The target was a bacterial toxin of the RelE/ParE family, part of a type II toxin-antitoxin system.

Target sequence: MDAEPPKLQARFYRTARGNEPVREWLKSFPKKDKKRIGEDISTIQFGWPVGYPTCRPLAHGIWEARTHLDDVIAQVYFFVAGDTMYLLHGIIKKTQETPKAAIDLARSRKQEIESELAKLRKRLGDKA

Starting nanobody: QVQLVESGGGLVQAGGSLRLSCAASGRTSSLDIMGWFRQAPGKEREIVGAINLWRNVVYYADSVRGRVTISRDYAQNTVYLQMNSLKPEDTAVYYCAALTILGARDDKPPGDFDYWGQGTQVTVSS

A model of the two together, with the target as the first chain:
């Protein structure tokens, strides 16, 4: 067990049907590549905030984590709410350009999580 | 049809840490939200934090943000509250609560949950 807790807890975005697309995407990688991606996510969790070249901020509070695999770059989009990083979407990028569709999906999933956070707060009776 | 049992409370010095557990038993597949509330002497019960089990979303009250972490054991329907950097102001009875999928859909009043545990005392000495 780690003696020191991470600065961020990592959680997967979960659809209303209970699927976790990033978790399933990670399972599609060979063990070596999944480990590399997991190590970079862990680095972010323990060292937050983490900047270039591992992470870069995008618009609307979205962050991009990058893991260099042999011939490609794995990109994980996330945002931070309180002490939690939410993993929103993962893609493989053969170039350094970030596809607009991937960012739009991550942003949509962030909005879903923010809506669920607001609902949760109201159910708990916390008006702050 | 669901029973919640808290454990892990006790006496701890200021600056210390404590982990509370909430074990759910019974018809736990219907649970949507599990959360932690606390009530200090002479005060109203207040939220500490909660997790929405379906969407995997967690909320922490501002008064404890940065000092608490909610985690879960998927295999055992157990939710944990890890509390760090404890202050005398954290002294309270801590309650686990759960809201079913049906209860959430019925728009229950804020803070009104379907199931509550018996509470566990946390005392933080100066």
């Amino acid at each position: 067990m780690d003696a020191e807790p991470p600065k961020l807890q990592a959680r997967f975005y979960r659809t209303a049907r209970g699927n976790e697309p990033v978790r399933e995407w990670l399972k599609s990688f060979p063990k070596k590549d999944k480990k590399r991606i997991g190590e970079d996510i862990s680095t972010i969790q323990f060292g937050w905030p983490v900047g270039y070249p591992t992470c870069r901020p995008l618009a609307h509070g979205i962050w991009e984590a990058r893991t260099h695999l042999d011939d490609v770059i794995a990109q994980v989009y996330f945002f931070v709410a309180g002490d939690t990083m939410y993993l929103l979407h993962g893609i493989i990028k053969k170039t350094q350009e970030t596809p607009k569709a991937a960012i739009d999906l991550a942003r949509s999933r962030k909005q879903e999580i923010e809506s669920e956070l607001a609902k949760l707060r109201k159910r708990l009776g916390d008006k702050a | 049809q669901v029973q919640l049992v808290e454990s892990g409370g006790g006496l701890v010095q200021a600056g210390g840490s404590l982990r509370l557990s909430c074990a759910a038993s019974g018809r736990t597949s219907s649970l949507d939200i599990m959360g932690w509330f606390r009530q200090a002497p002479g005060k109203e019960r207040e939220i500490v934090g909660a997790i929405n089990l379906w969407r995997n979303v967690v909320y922490y009250a501002d008064s404890v943000r940065g000092r608490v972490t909610i985690s879960r054991d998927y295999a055992q329907n157990t939710v944990y509250l890890q509390m760090n950097s404890l202050k005398p102001e954290d002294t309270a009875v801590y309650y686990c609560a759960a809201l079913t999928i049906l209860g959430a859909r019925d728009d229950k009043p804020p803070g009104d949950f379907d199931y509550w545990g018996q509470g566990t005392q946390v005392t933080v000495s100066s």

The site joined a target helix spanning E112 to L124 with nearby strands and loops, including R11 and R14. The nanobody's CDR2 lay across both parts, while CDR3 met the helix end. Numbering is sequential along each chain. All structures and binding effects here came from computation, not experiment.

## Candidate 1: A50N and R55T

In the A50N/R55T variant, predicted recognition of the target was far poorer, and no reliable pose emerged. In the parent sequence, CDR2's A50 rested against target L124, while R55 formed salt bridges with target E112 and E116. A polar group beside leucine or the lost positive charge could have been responsible.

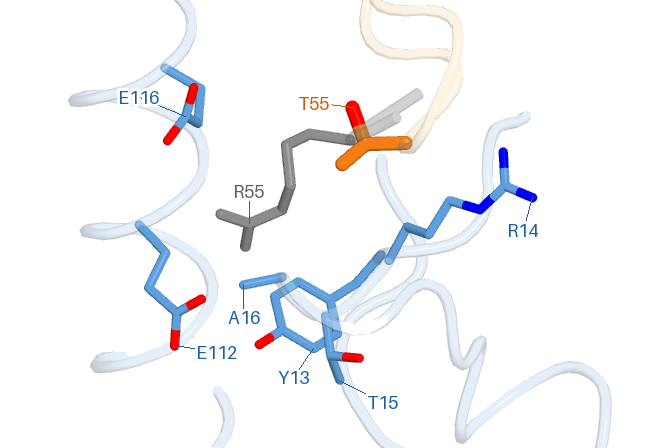
R55T overlaid on the parent pose near target R14, E112 and E116, with the old side chain gray, the new orange and target residues blue. Dashes in these pictures mark polar contacts in a single prediction; the text follows the consensus of the predictions, so the two can differ.

## Candidate 2: D32L and L99D

With D32L and L99D in place, modelled binding was stronger, and this became the parent sequence. CDR1 position 32 made no lasting contact either way. In CDR3, L99 had only grazed target R123, whereas D99 formed a salt bridge with it, and the binder's P109 and D112 backbones gained hydrogen bonds to that residue. Charge pairing was a likely benefit, though neither change was tested alone.

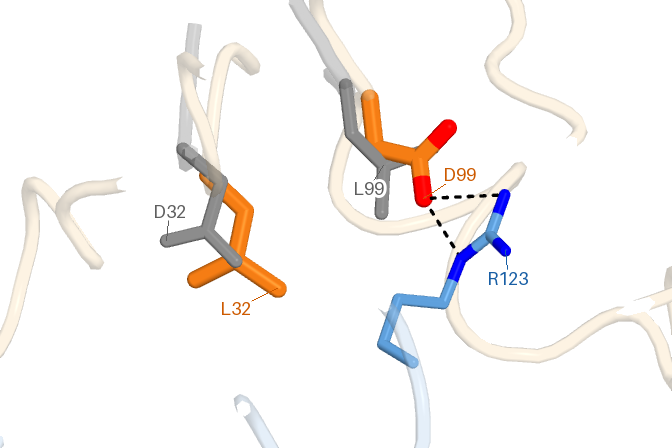
L99D and D32L, shown with target R123.

## Candidate 3: R55E and Y59H

Carrying R55E and Y59H, the binder was expected to bind far worse, and its placement was uncertain. In the parent pose, E55 would have faced the like charges of target E112 and E116. Histidine also offered less hydrophobic surface where CDR2's Y59 had lain against target L120, R121 and L124. Either could have hurt.

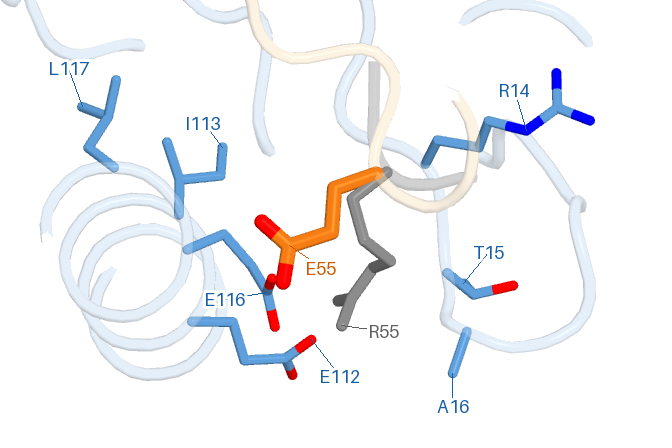
R55E overlaid on the parent pose near target R14, E112 and E116.

## Candidate 4: V58E

The computed effect of V58E was unfavorable for binding. This CDR2 residue kept its packing on target R11 and backbone hydrogen bond to Y86, adding a salt bridge to R11 and a hydrogen bond to T84. However, the binder's N56 lost its hydrogen bond to R11. The new bonds may not have repaid that loss and the cost of stripping water from a carboxylate.

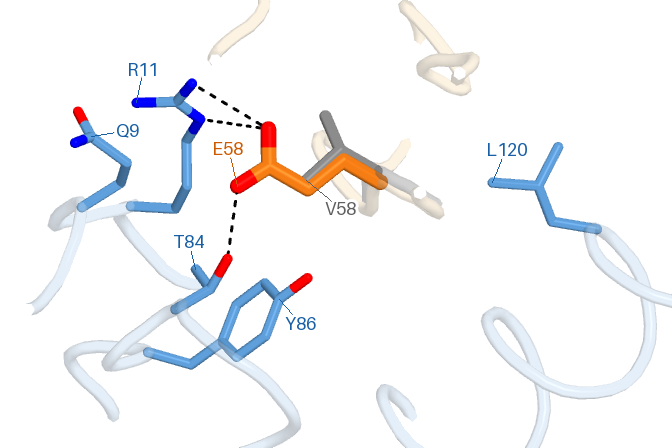
V58E beside target R11, T84 and Y86.

## Candidate 5: W54R

In the W54R variant, predicted recognition was better, and the change joined the parent sequence. Tryptophan and arginine at this CDR2 position made the same backbone hydrogen bond to target R14, so the contacts left the gain unexplained.

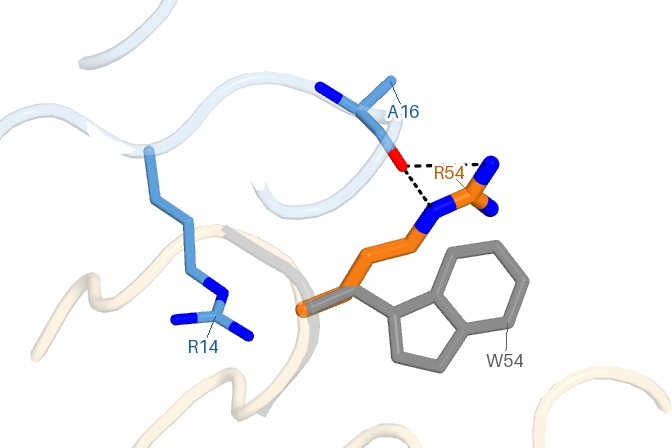
W54R beside target R14 and A16.

## Candidate 6: K108R

With K108R in place, modelled binding was about the same, so the parent sequence stayed. Both side chains put a positive charge from CDR3 near target R123, presumably preserving any repulsion.

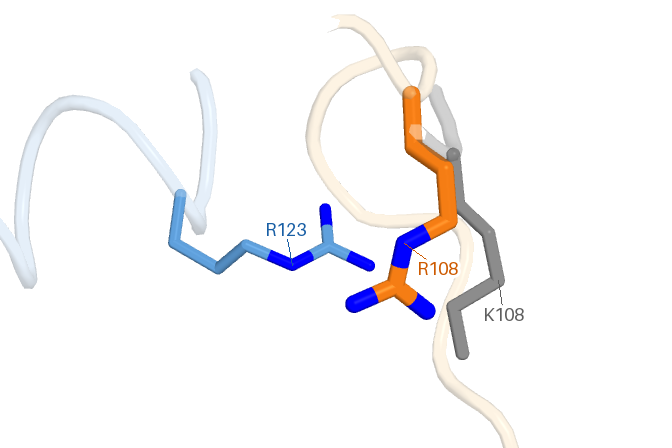
K108R near target R123.

## Candidate 7: Y59N and G111A

Given Y59N and G111A, the binder was expected to bind far worse, and no trustworthy pose was found. Asparagine could hardly have replaced Y59's broad ring contact with the target helix. Alanine may also have strained CDR3 where G111 bonded to target R123, backbone to backbone. Their effects could not be separated.

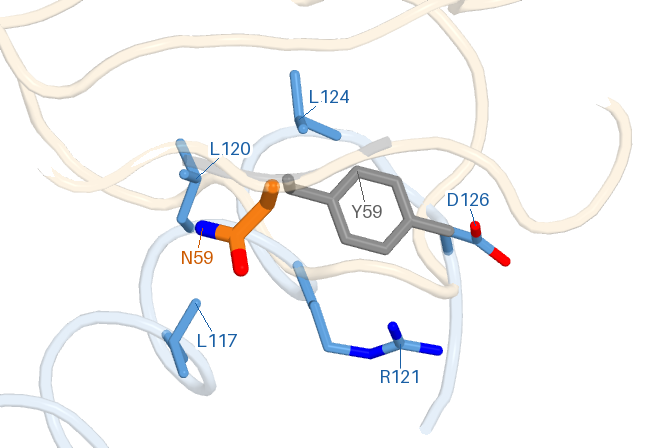
Y59N overlaid on the parent pose near target L120, R121, L124 and D126.

## Candidate 8: R55V and P110I

Together, R55V and P110I had an unfavorable computed effect. V55 still touched target E116 but lacked arginine's salt bridges and its hydrogen bond to the R14 backbone. In CDR3, I110 lay against target G125 as proline had, but neighboring G111 lost its bond to R123. New contacts elsewhere apparently did not compensate.

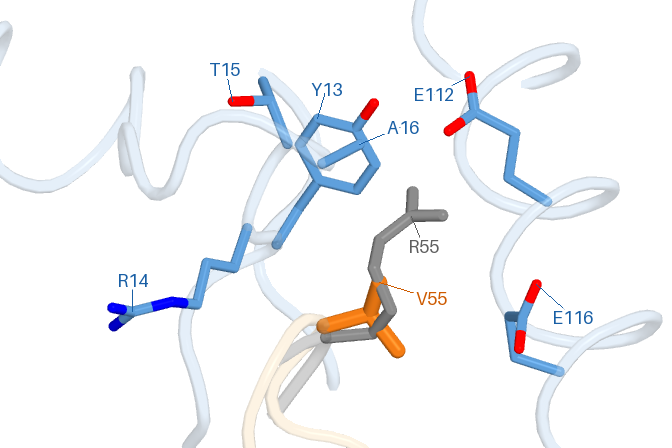
R55V near target R14, E112 and E116.

## Candidate 9: N56D and F113L

In the N56D/F113L variant, predicted recognition was better, and both changes entered the parent sequence. In CDR2, D56 traded asparagine's hydrogen bonds to target R11 and F12 for a salt bridge with R11, despite approaching the negative E20. In CDR3, L113 gave up phenylalanine's packing on target R123 and L124. The salt bridge seemed the likelier benefit, but was not tested separately.

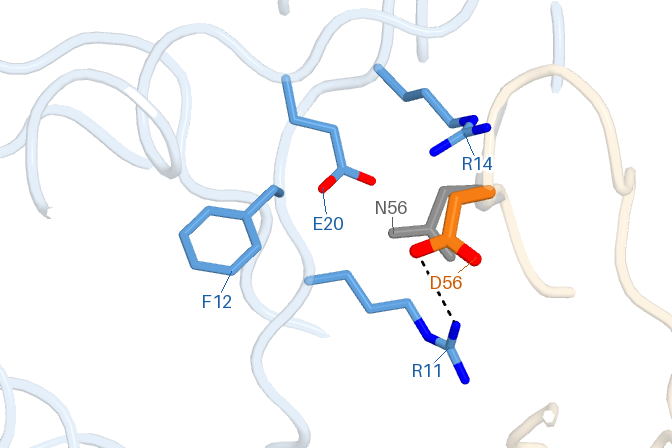
N56D among target R11, F12, R14 and E20.

## Candidate 10: R55Y and P110S

With R55Y and P110S in place, modelled binding was weaker than for the parent sequence. Y55 preserved packing on target T15, A16 and E116, but not the salt bridges or the bond to R14. S110 gained a hydrogen bond to the target's K122 backbone. Bulk without charge appeared insufficient at 55, although losing proline's rigidity may also have mattered.

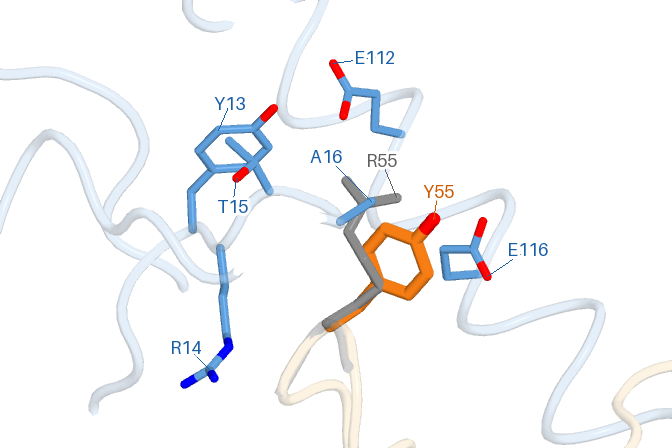
R55Y near target T15, A16, E112 and E116.

## Candidate 11: Y59F and D112N

With Y59F and D112N, the binder was expected to bind about equally well, and neither change was kept. F59 retained the ring's packing but lost the hydrogen bond to target D126, suggesting that the hydroxyl was dispensable. CDR3 position 112 bonded to target R123 through its backbone, which asparagine did too.

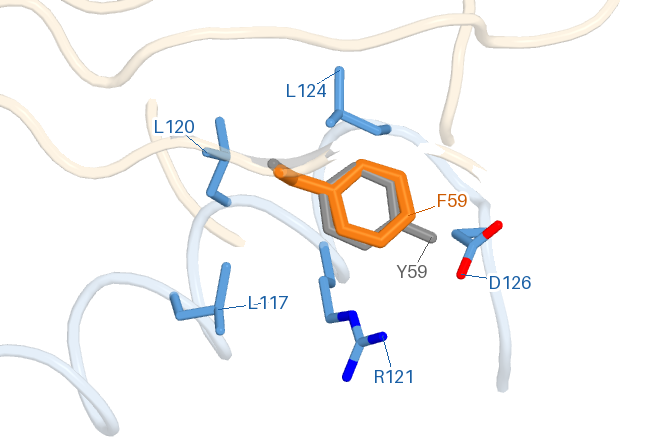
Y59F against target L120, R121, L124 and D126.

## Candidate 12: L53D and V58L

The computed effect of L53D with V58L was strongly unfavorable, leaving no dependable pose. CDR2's L53 had only brushed target R14, while V58 fitted against R11 and T84 and bonded to Y86. Leucine, like glutamate earlier, may have suited that strand contact less than compact, beta-branched valine, but D53 could also have disturbed the loop.

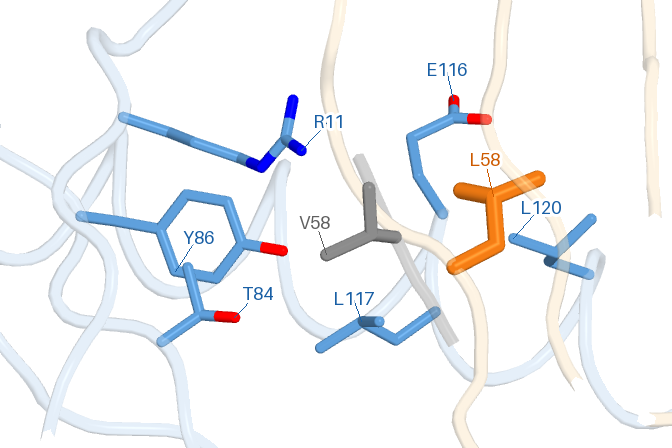
V58L overlaid on the parent pose near target R11, T84 and Y86.

## Candidate 13: V57I and K108N

In the V57I/K108N variant, predicted recognition was essentially unchanged, and the parent sequence stood. CDR2's I57 covered target I113, E116 and L117 as valine had. N108 removed the positive charge near target R123 without evident reward, suggesting that this repulsion was minor.

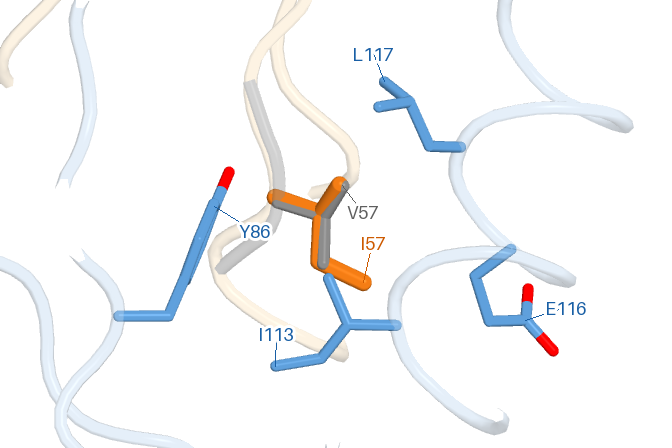
V57I against target I113, E116 and L117.

## Candidate 14: G111F and L113V

With G111F and L113V in place, modelled binding was weaker. F111 leaned on target G125 but lost glycine's backbone bond to R123, and the binder's Y59 lost contact with L124. Position 113 stayed marginal. A bulky residue may have reshaped CDR3 at the helix end.

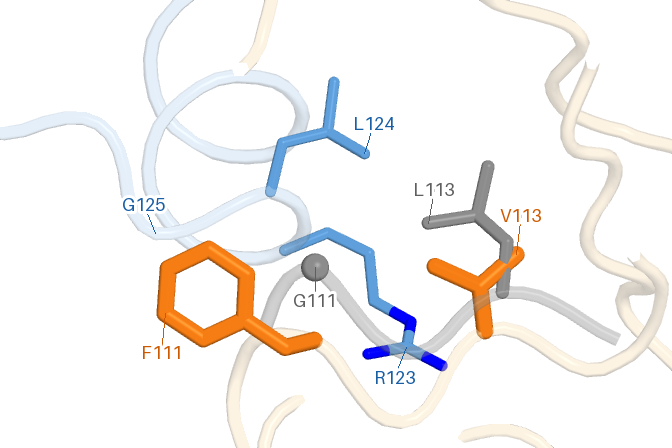
G111F and L113V near target R123, L124 and G125.

## Candidate 15: I51W and G111T

Bearing I51W and G111T, the binder was expected to bind worse. CDR2 position 51 only skimmed target R11 and L120, before and after. T111 lost the backbone bond to target R123, Y59 again left L124, and the binder's R54 lost its bond to R14. This fitted a preference for glycine at 111, though tryptophan's bulk may have contributed.

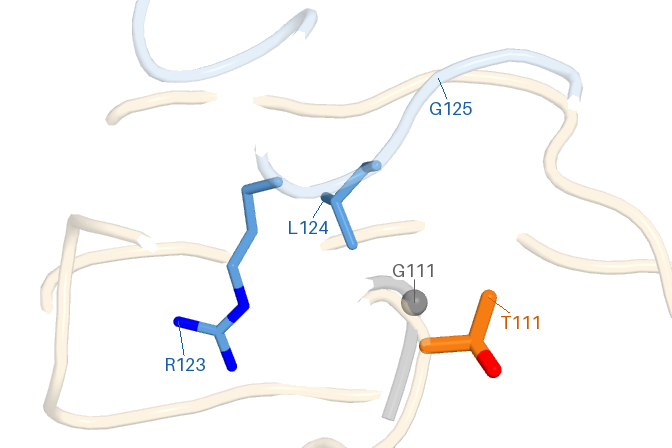
G111T near target R123, L124 and G125.

## What the predictions favored

Candidate 9 was the best overall, carrying D32L, W54R, N56D, L99D and F113L, and was predicted to bind far better than the starting nanobody.

Final sequence: QVQLVESGGGLVQAGGSLRLSCAASGRTSSLLIMGWFRQAPGKEREIVGAINLRRDVVYYADSVRGRVTISRDYAQNTVYLQMNSLKPEDTAVYYCAADTILGARDDKPPGDLDYWGQGTQVTVSS

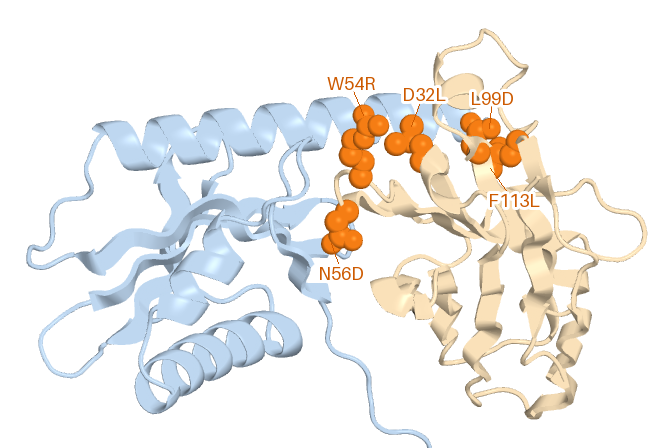
The final complex, with the target pale blue, the binder pale orange and changed side chains as orange spheres.

The predictions favored well-placed charges: binder R55 facing target E112 and E116, and aspartates at 56 and 99 facing target R11 and R123. Along the target helix, they favored hydrophobic cover from valine or isoleucine at binder position 57 and tyrosine or phenylalanine at 59. Valine at 58 suited the target strands, and glycine at 111 suited the backbone bond to R123. Arginine beat tryptophan at 54 for unclear reasons, while 108 tolerated variation.

The changes to avoid were replacing R55 or G111, putting histidine or asparagine at 59, and lengthening V58. Most were tested only in pairs, so individual blame remained an inference. V58E, tested alone, showed that an added salt bridge could still accompany weaker predicted binding.